The target was 2-C-methyl-D-erythritol 2,4-cyclodiphosphate synthase from Thermodesulfobacteriota: MNFKVSIGFDLHKLVPGRKLKLCGIEIPFEKGLLGHSDGDVGLHALIDAMLSASGLPDIGTIFSDKDPQYKDIDSIKLLEKTLELVEKKGFKISQIDLTFICDKPKLSPFYEKMKNLLSEKLKIDPSNIGIKAKTTEGLMESLQIEAIACFCLVVLTK

The starting design was an 85-residue minibinder: MSITELDKKGLSSPVVKDDEGKEVKVFALYDEKYNEVGINVEKEGEWEGAIIPFSKYKKIAKKAENMSEDEAKEYVFYYLMKEVL

The two are predicted to dock like this:
């Protein structure tokens, strides 16, 4: 059995007037993430990792910001399309690990819902999905920056 | 406060006060797929959260049904805060 391992990454600004969506789950908060799609930084990092591990072009190439079919699209749809491409390459997803960089809000109350949705969409057991968050220890507040980032590690098998 | 208002607007915090008079921001959102209300609160720079069944939100909202809009909002958000803190 051959393994392919890759890391994906995404970062978006927090802005007023948008919903906060992370891993397909809407989080109650006063701001959301700015992006051409719905700004789901968790799903984007996951997609980026899946594409890289498959030897495919990155998320910005496959799902161009200039393509109007992706404007305001639910990032779950992008994930579904990515899974099709990965499977056509003969890969299966073995494991996922997501690390958010997020000073606010607190994400841990929503981890179970995130894992259950990803498990449903990717057909993998929730025990193979890791989700955690880290803060910047007040650095973003000191610099007057409001953003959320996500790193994702993906293990594919063939 | 009706189910439609929670659904359509996503409740954003008024600032409410806890039992010690401290200001608390409360954010709540209805998730129709699971029939749940997600809650996040901020107090003195610290964040906490919880998820409650929508039936619990309805009991809170029903107790406020004869209040003015401002009184009902404060009542509902106070008890949503109590679900978390």
């Amino acid at each position: 059995m051959n393994f392919k391992v890759s890391i994906g990454f995404d970062l978006h600004k927090l802005v007023p007037g948008r919903k906060l969506k992370l891993c397909g789950i809407e989080i109650p908060f006063e701001k959301g993430l700015l992006g051409h799609s719905d700004g789901d930084v968790g799903l984007h990092a996951l997609i980026d990792a899946m594409l890289s591990a498959s030897g495919l072009p990155d998320i910005g190439t496959i799902f161009s910001d200039k393509d109007p079919q992706y404007k305001d699209i639910d990032s779950i749809k992008l994930l579904e399309k990515t899974l099709e491409l990965v499977e056509k390459k003969g890969f299966k997803i073995s494991q996922i690990d997501l690390t958010f960089i997020c000073d606010k809000p607190k994400l841990s109350p929503f981890y179970e819902k995130m894992k259950n949705l990803l498990s449903e969409k990717l057909k993998i057991d929730p025990s193979n999905i890791g989700i955690k968050a880290k803060t910047t220890e007040g650095l973003m507040e000191s610099l007057q920056i409001e953003a959320i980032a996500c790193f994702c590690l993906v293990v594919l098998t063939k | 406060m009706s189910i439609t208002e929670l659904d359509k607007k996503g409740l954003s915090s008024p600032v409410v006060k806890d039992d010690e008079g401290k200001e608390v921001k409360v954010f709540a959102l209805y998730d129709e797929k699971y029939n749940e209300v997600g809650i996040n609160v901020e107090k003195e720079g610290e964040w906490e959260g919880a998820i409650i069944p929508f039936s619990k939100y309805k009991k809170i909202a029903k107790k406020a049904e004869n209040m003015s809009e401002d009184e009902a909002k404060e009542y509902v958000f106070y008890y949503l805060m109590k679900e978390v803190l």

The binder laid its β-strands against the target's I25–E30 loop, a second loop at K104–K106, and a helical stretch carrying P109, F110, K113, L117 and E120. All structures and outcomes here were computed, with no measured affinities behind them. Each variant was built on the best design so far, called the reference, and compared with it.

## Variant 1: L29I and K33L

The binder's L29, on strand 2, rested against target E26, I27 and P28, while its loop residue K33 formed a salt bridge with target E120. Predicted affinity decreased. Isoleucine missed I27, and uncharged leucine had no lasting contact. Either mutation could have been responsible.

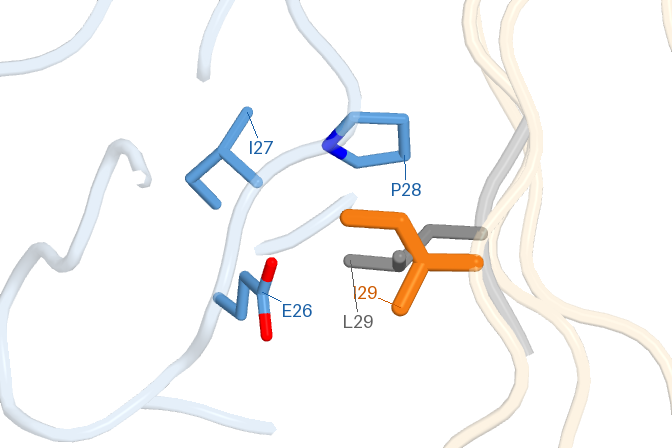
L29I beside target E26, I27 and P28, with the old side chain gray, the new one orange and the target blue. Here and below, any dashes link polar atoms that lie close in one sampled model; a bond that most other predictions lack is treated as absent in the text.

## Variant 2: I51F

On binder strand 4, I51 lay against target F110 and K113. With phenylalanine, predicted binding was unchanged. The ring met the same residues, suggesting room for a larger side chain but no reward for bulk alone.

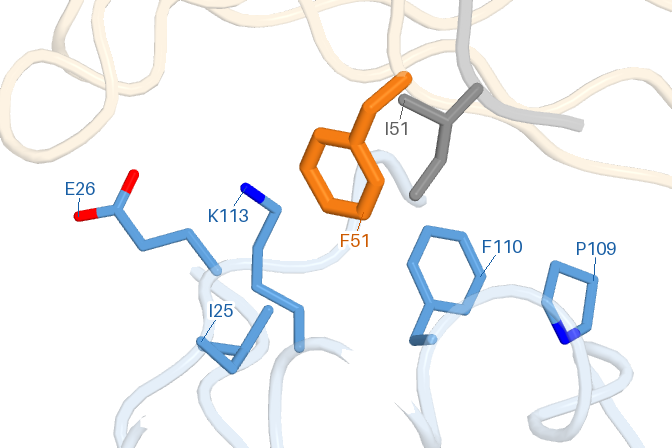
I51F with target I25, E26, P109, F110 and K113.

## Variant 3: N40Y

The binder's N40, on strand 3, hydrogen-bonded to the backbone of target P28 and nestled against P28 and F110. This variant ranked far worse, and the prediction could not place it reliably on the target. Tyrosine was probably too large to fit where the small amide had bonded.

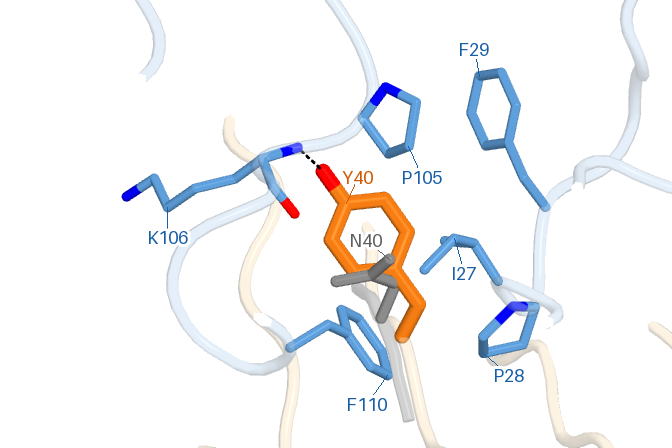
N40Y with target I27, P28, F29, P105, K106 and F110.

## Variant 4: N40F

Phenylalanine next replaced the same asparagine between target P28 and F110. Predicted binding was sharply reduced, again without a dependable binding mode. Both rings added bulk and removed the amide, so crowding, the missing hydrogen bond or both may have mattered.

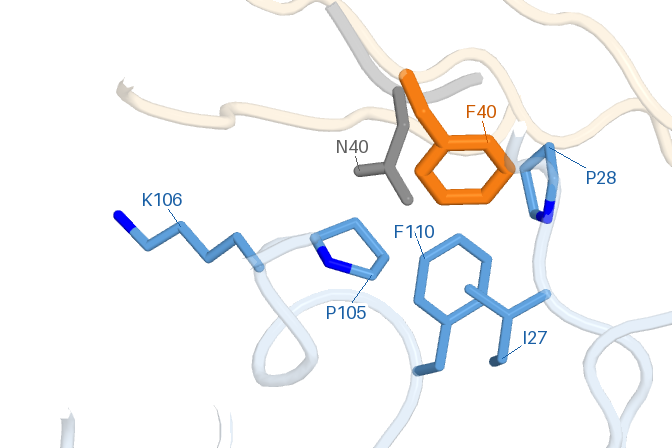
N40F, overlaid on the earlier design's pose, with target I27, P28, P105, K106 and F110.

## Variant 5: E36D and I51Y

Binder E36, on strand 3, formed a salt bridge with target K113, while I51 touched that lysine and F110. The pair came out ahead in the prediction and became the reference.

D36 kept the salt bridge, and Y51 kept both neighbors. Elsewhere, binder K25 paired with target E30, and binder E48 settled against target K106. A shorter acid and a ring with a polar tip may suit the surroundings of a lysine, whose hydrocarbon stem ends in a charge. Neither mutation was tested alone, so neither can take the credit.

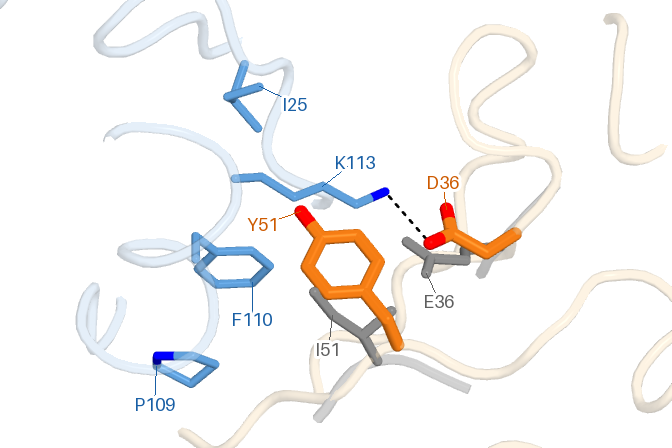
I51Y and E36D with target I25, P109, F110 and K113.

## Variant 6: L11M

L11 sat in a binder loop with no persistent target contact. Predicted affinity held level. Methionine also stayed clear of the target, and a new contact between binder W47 and target K106 brought no evident benefit.

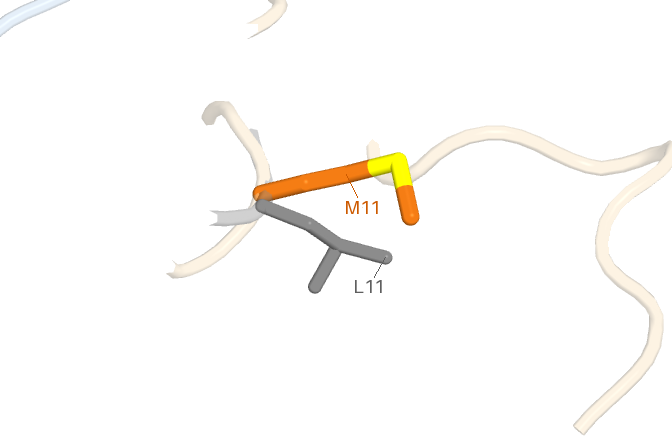
L11M, with no target residue close enough to draw.

## Variant 7: Y34F and E48Q

The binder's loop residue Y34 leaned on target K113, and E48, on strand 4, lay along target K106 and paired with its charge. The variant ranked worse.

F34 still touched K113, but neutral Q48 let go of K106, and the salt bridge from binder K33 to target E120 disappeared. The lost charge pairs were a plausible cause, though the two mutations' effects could not be separated.

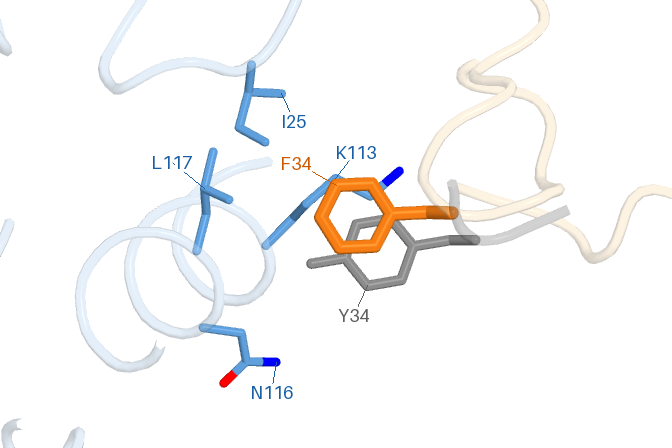
Y34F with target I25, K113, N116 and L117.

## Variant 8: E48D

This mutation shortened the binder acid that ran alongside target K106 and formed a salt bridge with it. Predicted binding stayed about the same. Aspartate gave up the packing but kept the bridge, suggesting that charge mattered more than length.

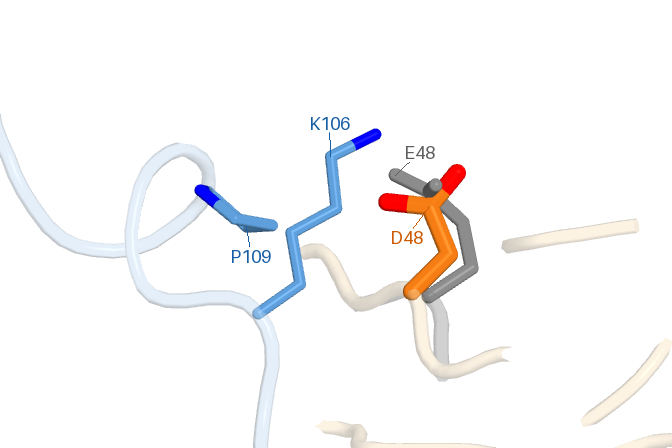
E48D with target K106 and P109.

## Variant 9: L29Y and I39M

Binder L29 covered target E26, I27 and P28, while I39, on strand 3, only grazed target P28 and F110. The combination came out behind in the prediction. Y29 reached E26 and P28 but not I27, and M39 remained marginal. The ring may have fitted this loop less well than leucine, although methionine could also have contributed.

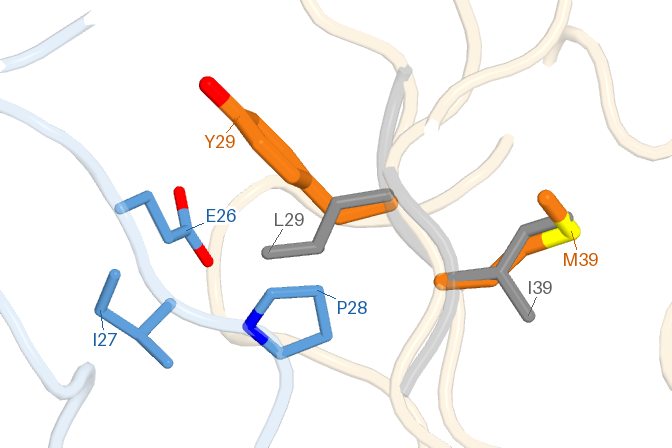
L29Y and I39M with target E26, I27 and P28.

## Variant 10: L29Q

Here a polar amide replaced the binder leucine lying against target E26, I27 and P28. Predicted affinity decreased steeply.

Q29 hydrogen-bonded to E26 and still touched P28, but lost I27. Binder K25 also parted from target E30, while binder W47 picked up target K106. As a lone mutation, this was the clearest evidence about position 29: a new hydrogen bond apparently could not make up for leucine's hydrophobic fit.

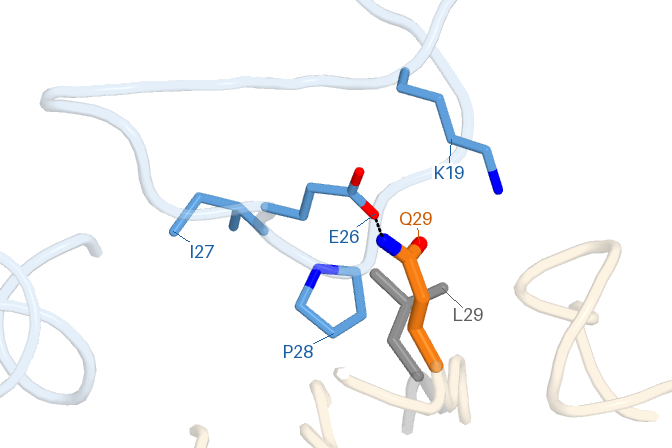
L29Q with target K19, E26, I27 and P28.

## Variant 11: K63E

This mutation reversed a charge on binder helix 2, where K63 had no regular partner on the target. The ranking hardly moved. E63 found no partner either, which probably explains the indifference to charge.

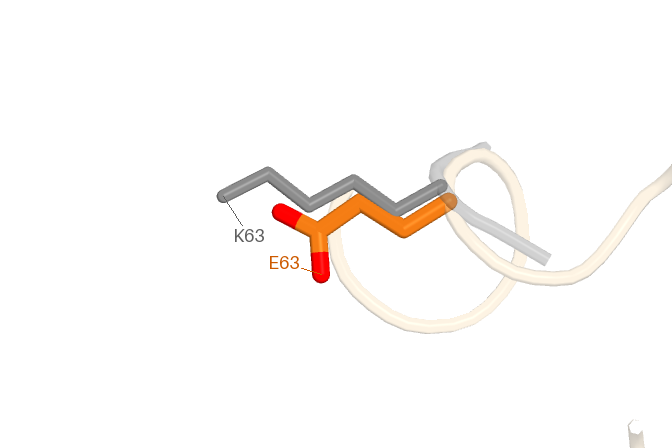
K63E, with no target residue near enough to show.

## Variant 12: T4I

T4, on binder helix 1, also lay outside the interface. Isoleucine left predicted binding essentially unchanged. It made no lasting target contact, so its extra hydrophobic surface presumably had nothing to bind.

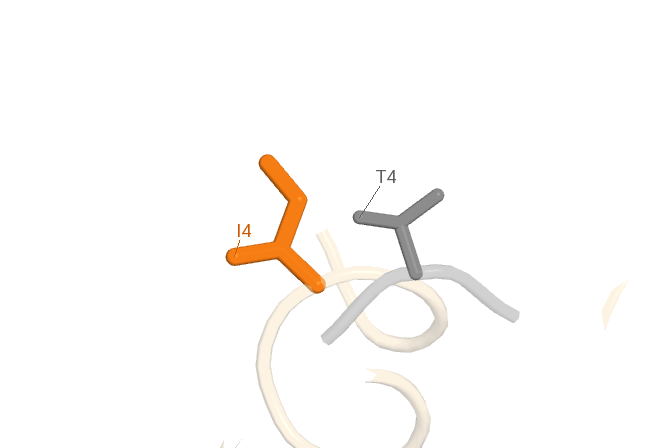
T4I, with no target residue in drawing range.

## Variant 13: E48D and P53S

Both mutations fell on binder strand 4, where E48 engaged target K106 and P53 had no stable target contact. The variant tied, roughly, with the reference in the prediction. D48 again preserved the salt bridge and S53 stayed uninvolved, consistent with either acid serving at position 48.

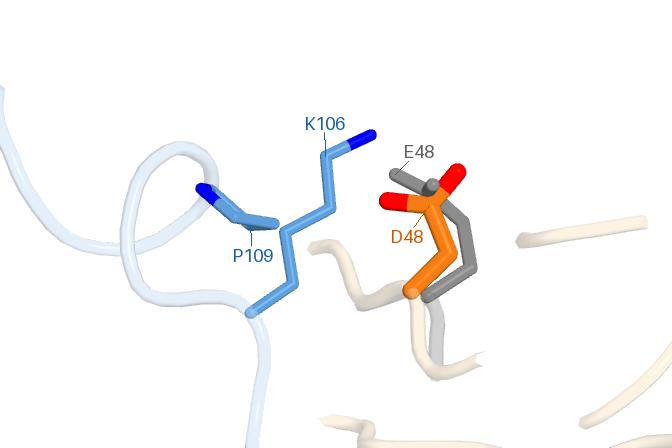
E48D with target K106 and P109.

## Variant 14: P53S

The binder's noncontacting P53 was then changed by itself. Predicted affinity was much as before. Serine gained no target contact, and proline's backbone rigidity appeared dispensable for the modelled interface.

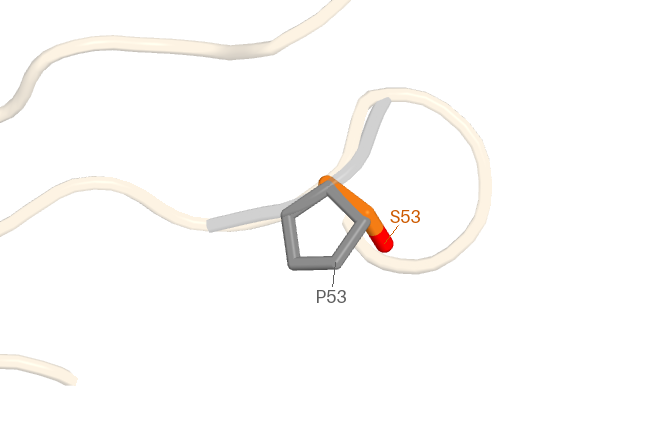
P53S, with no target residue close enough to include.

## Variant 15: L29M and Y34F

In the reference, binder L29 met target E26, I27 and P28, and binder Y34 met target K113. Predicted binding was reduced.

M29 lost I27, while F34 spread across target I25, K113 and L117. The bridge from binder K33 to target E120 vanished, as in the other variant containing Y34F. That loss or a poorer fit at position 29 may have outweighed the ring's wider contact.

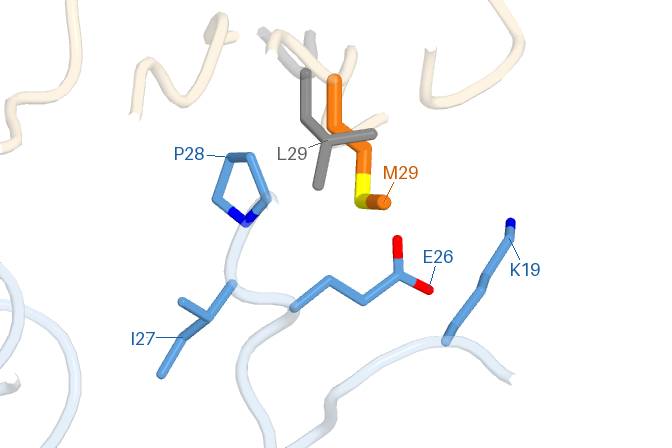
L29M with target K19, E26, I27 and P28.

## Variant 16: Y34D and G45D

Two acids entered binder loops, replacing Y34, which rested on target K113, and G45, which had no consistent contact. The variant ranked about even with the reference.

D34 formed a salt bridge with target K113, and D45 formed one with target K104. Exposed charge pairs often gain little because water competes for both partners, and any gain here may have been offset by losing the tyrosine's packing.

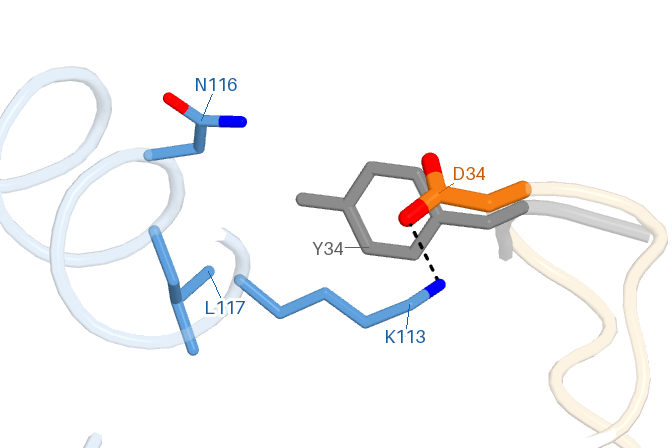
Y34D with target K113, N116 and L117.

## Variant 17: P14R

P14, on binder strand 1, had no sustained contact with the target. With arginine, predicted affinity increased, and this variant became the reference.

R14 made no steady contact either, but nearby binder L11 now touched target P28. Removing proline may have let the preceding loop shift, though the contacts did not establish why the variant improved.

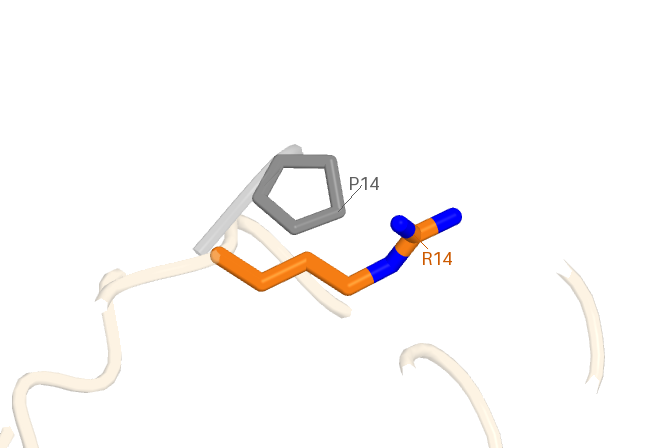
P14R, with no target residue near enough to draw.

## The resulting design

The best design overall carried P14R, E36D and I51Y: MSITELDKKGLSSRVVKDDEGKEVKVFALYDEKYNDVGINVEKEGEWEGAYIPFSKYKKIAKKAENMSEDEAKEYVFYYLMKEVL

It ranked far better than the starting design, and its interface was predicted with confidence.

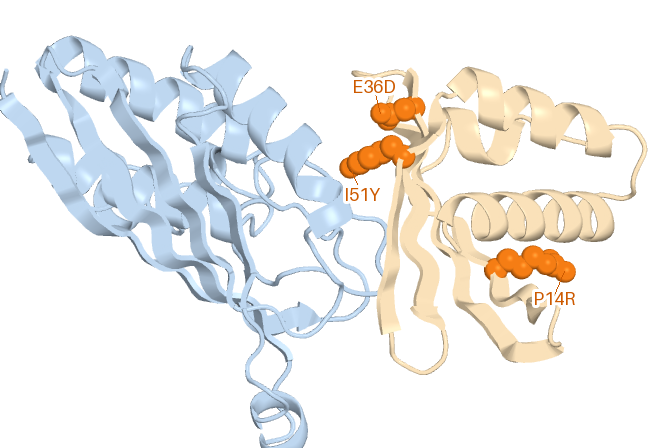
The whole final complex, with the target pale blue, the binder pale orange and side chains that differ from the start as orange spheres.

## What the predictions favor

At the center, the predictions favored hydrophobic cover around target P28, supplied by binder L11, F27 and L29, with N40 hydrogen-bonding to its backbone. Keep that small amide, since both aromatic replacements were heavily penalized. Keep leucine at 29 too: every variant replacing it ranked worse, although only glutamine was tested alone. Contact with target I27 was probably not the whole reason, because L29 itself lacked it in the final model.

Around this center, the favored design matched the target's charges. Binder D31 and D36 paired with target K113, binder K33 with target E120, and binder E48 with target K106, where aspartate served about as well. Variants that neutralized binder position 33 or 48 fell behind, as did those with Y34F, though always alongside another mutation.

Aromatic side chains completed the modelled interface: binder Y51 against target F110 and K113, Y34 against K113, and W47 against target F29 and P105. Binder F27, D31 and W47 were never varied, so their importance rests on contacts alone. Extra peripheral salt bridges brought no net predicted gain, and changes away from the interface were neutral except for P14R. Above all, the predictions argue against a bulky ring at binder position 40 or a polar amide at 29.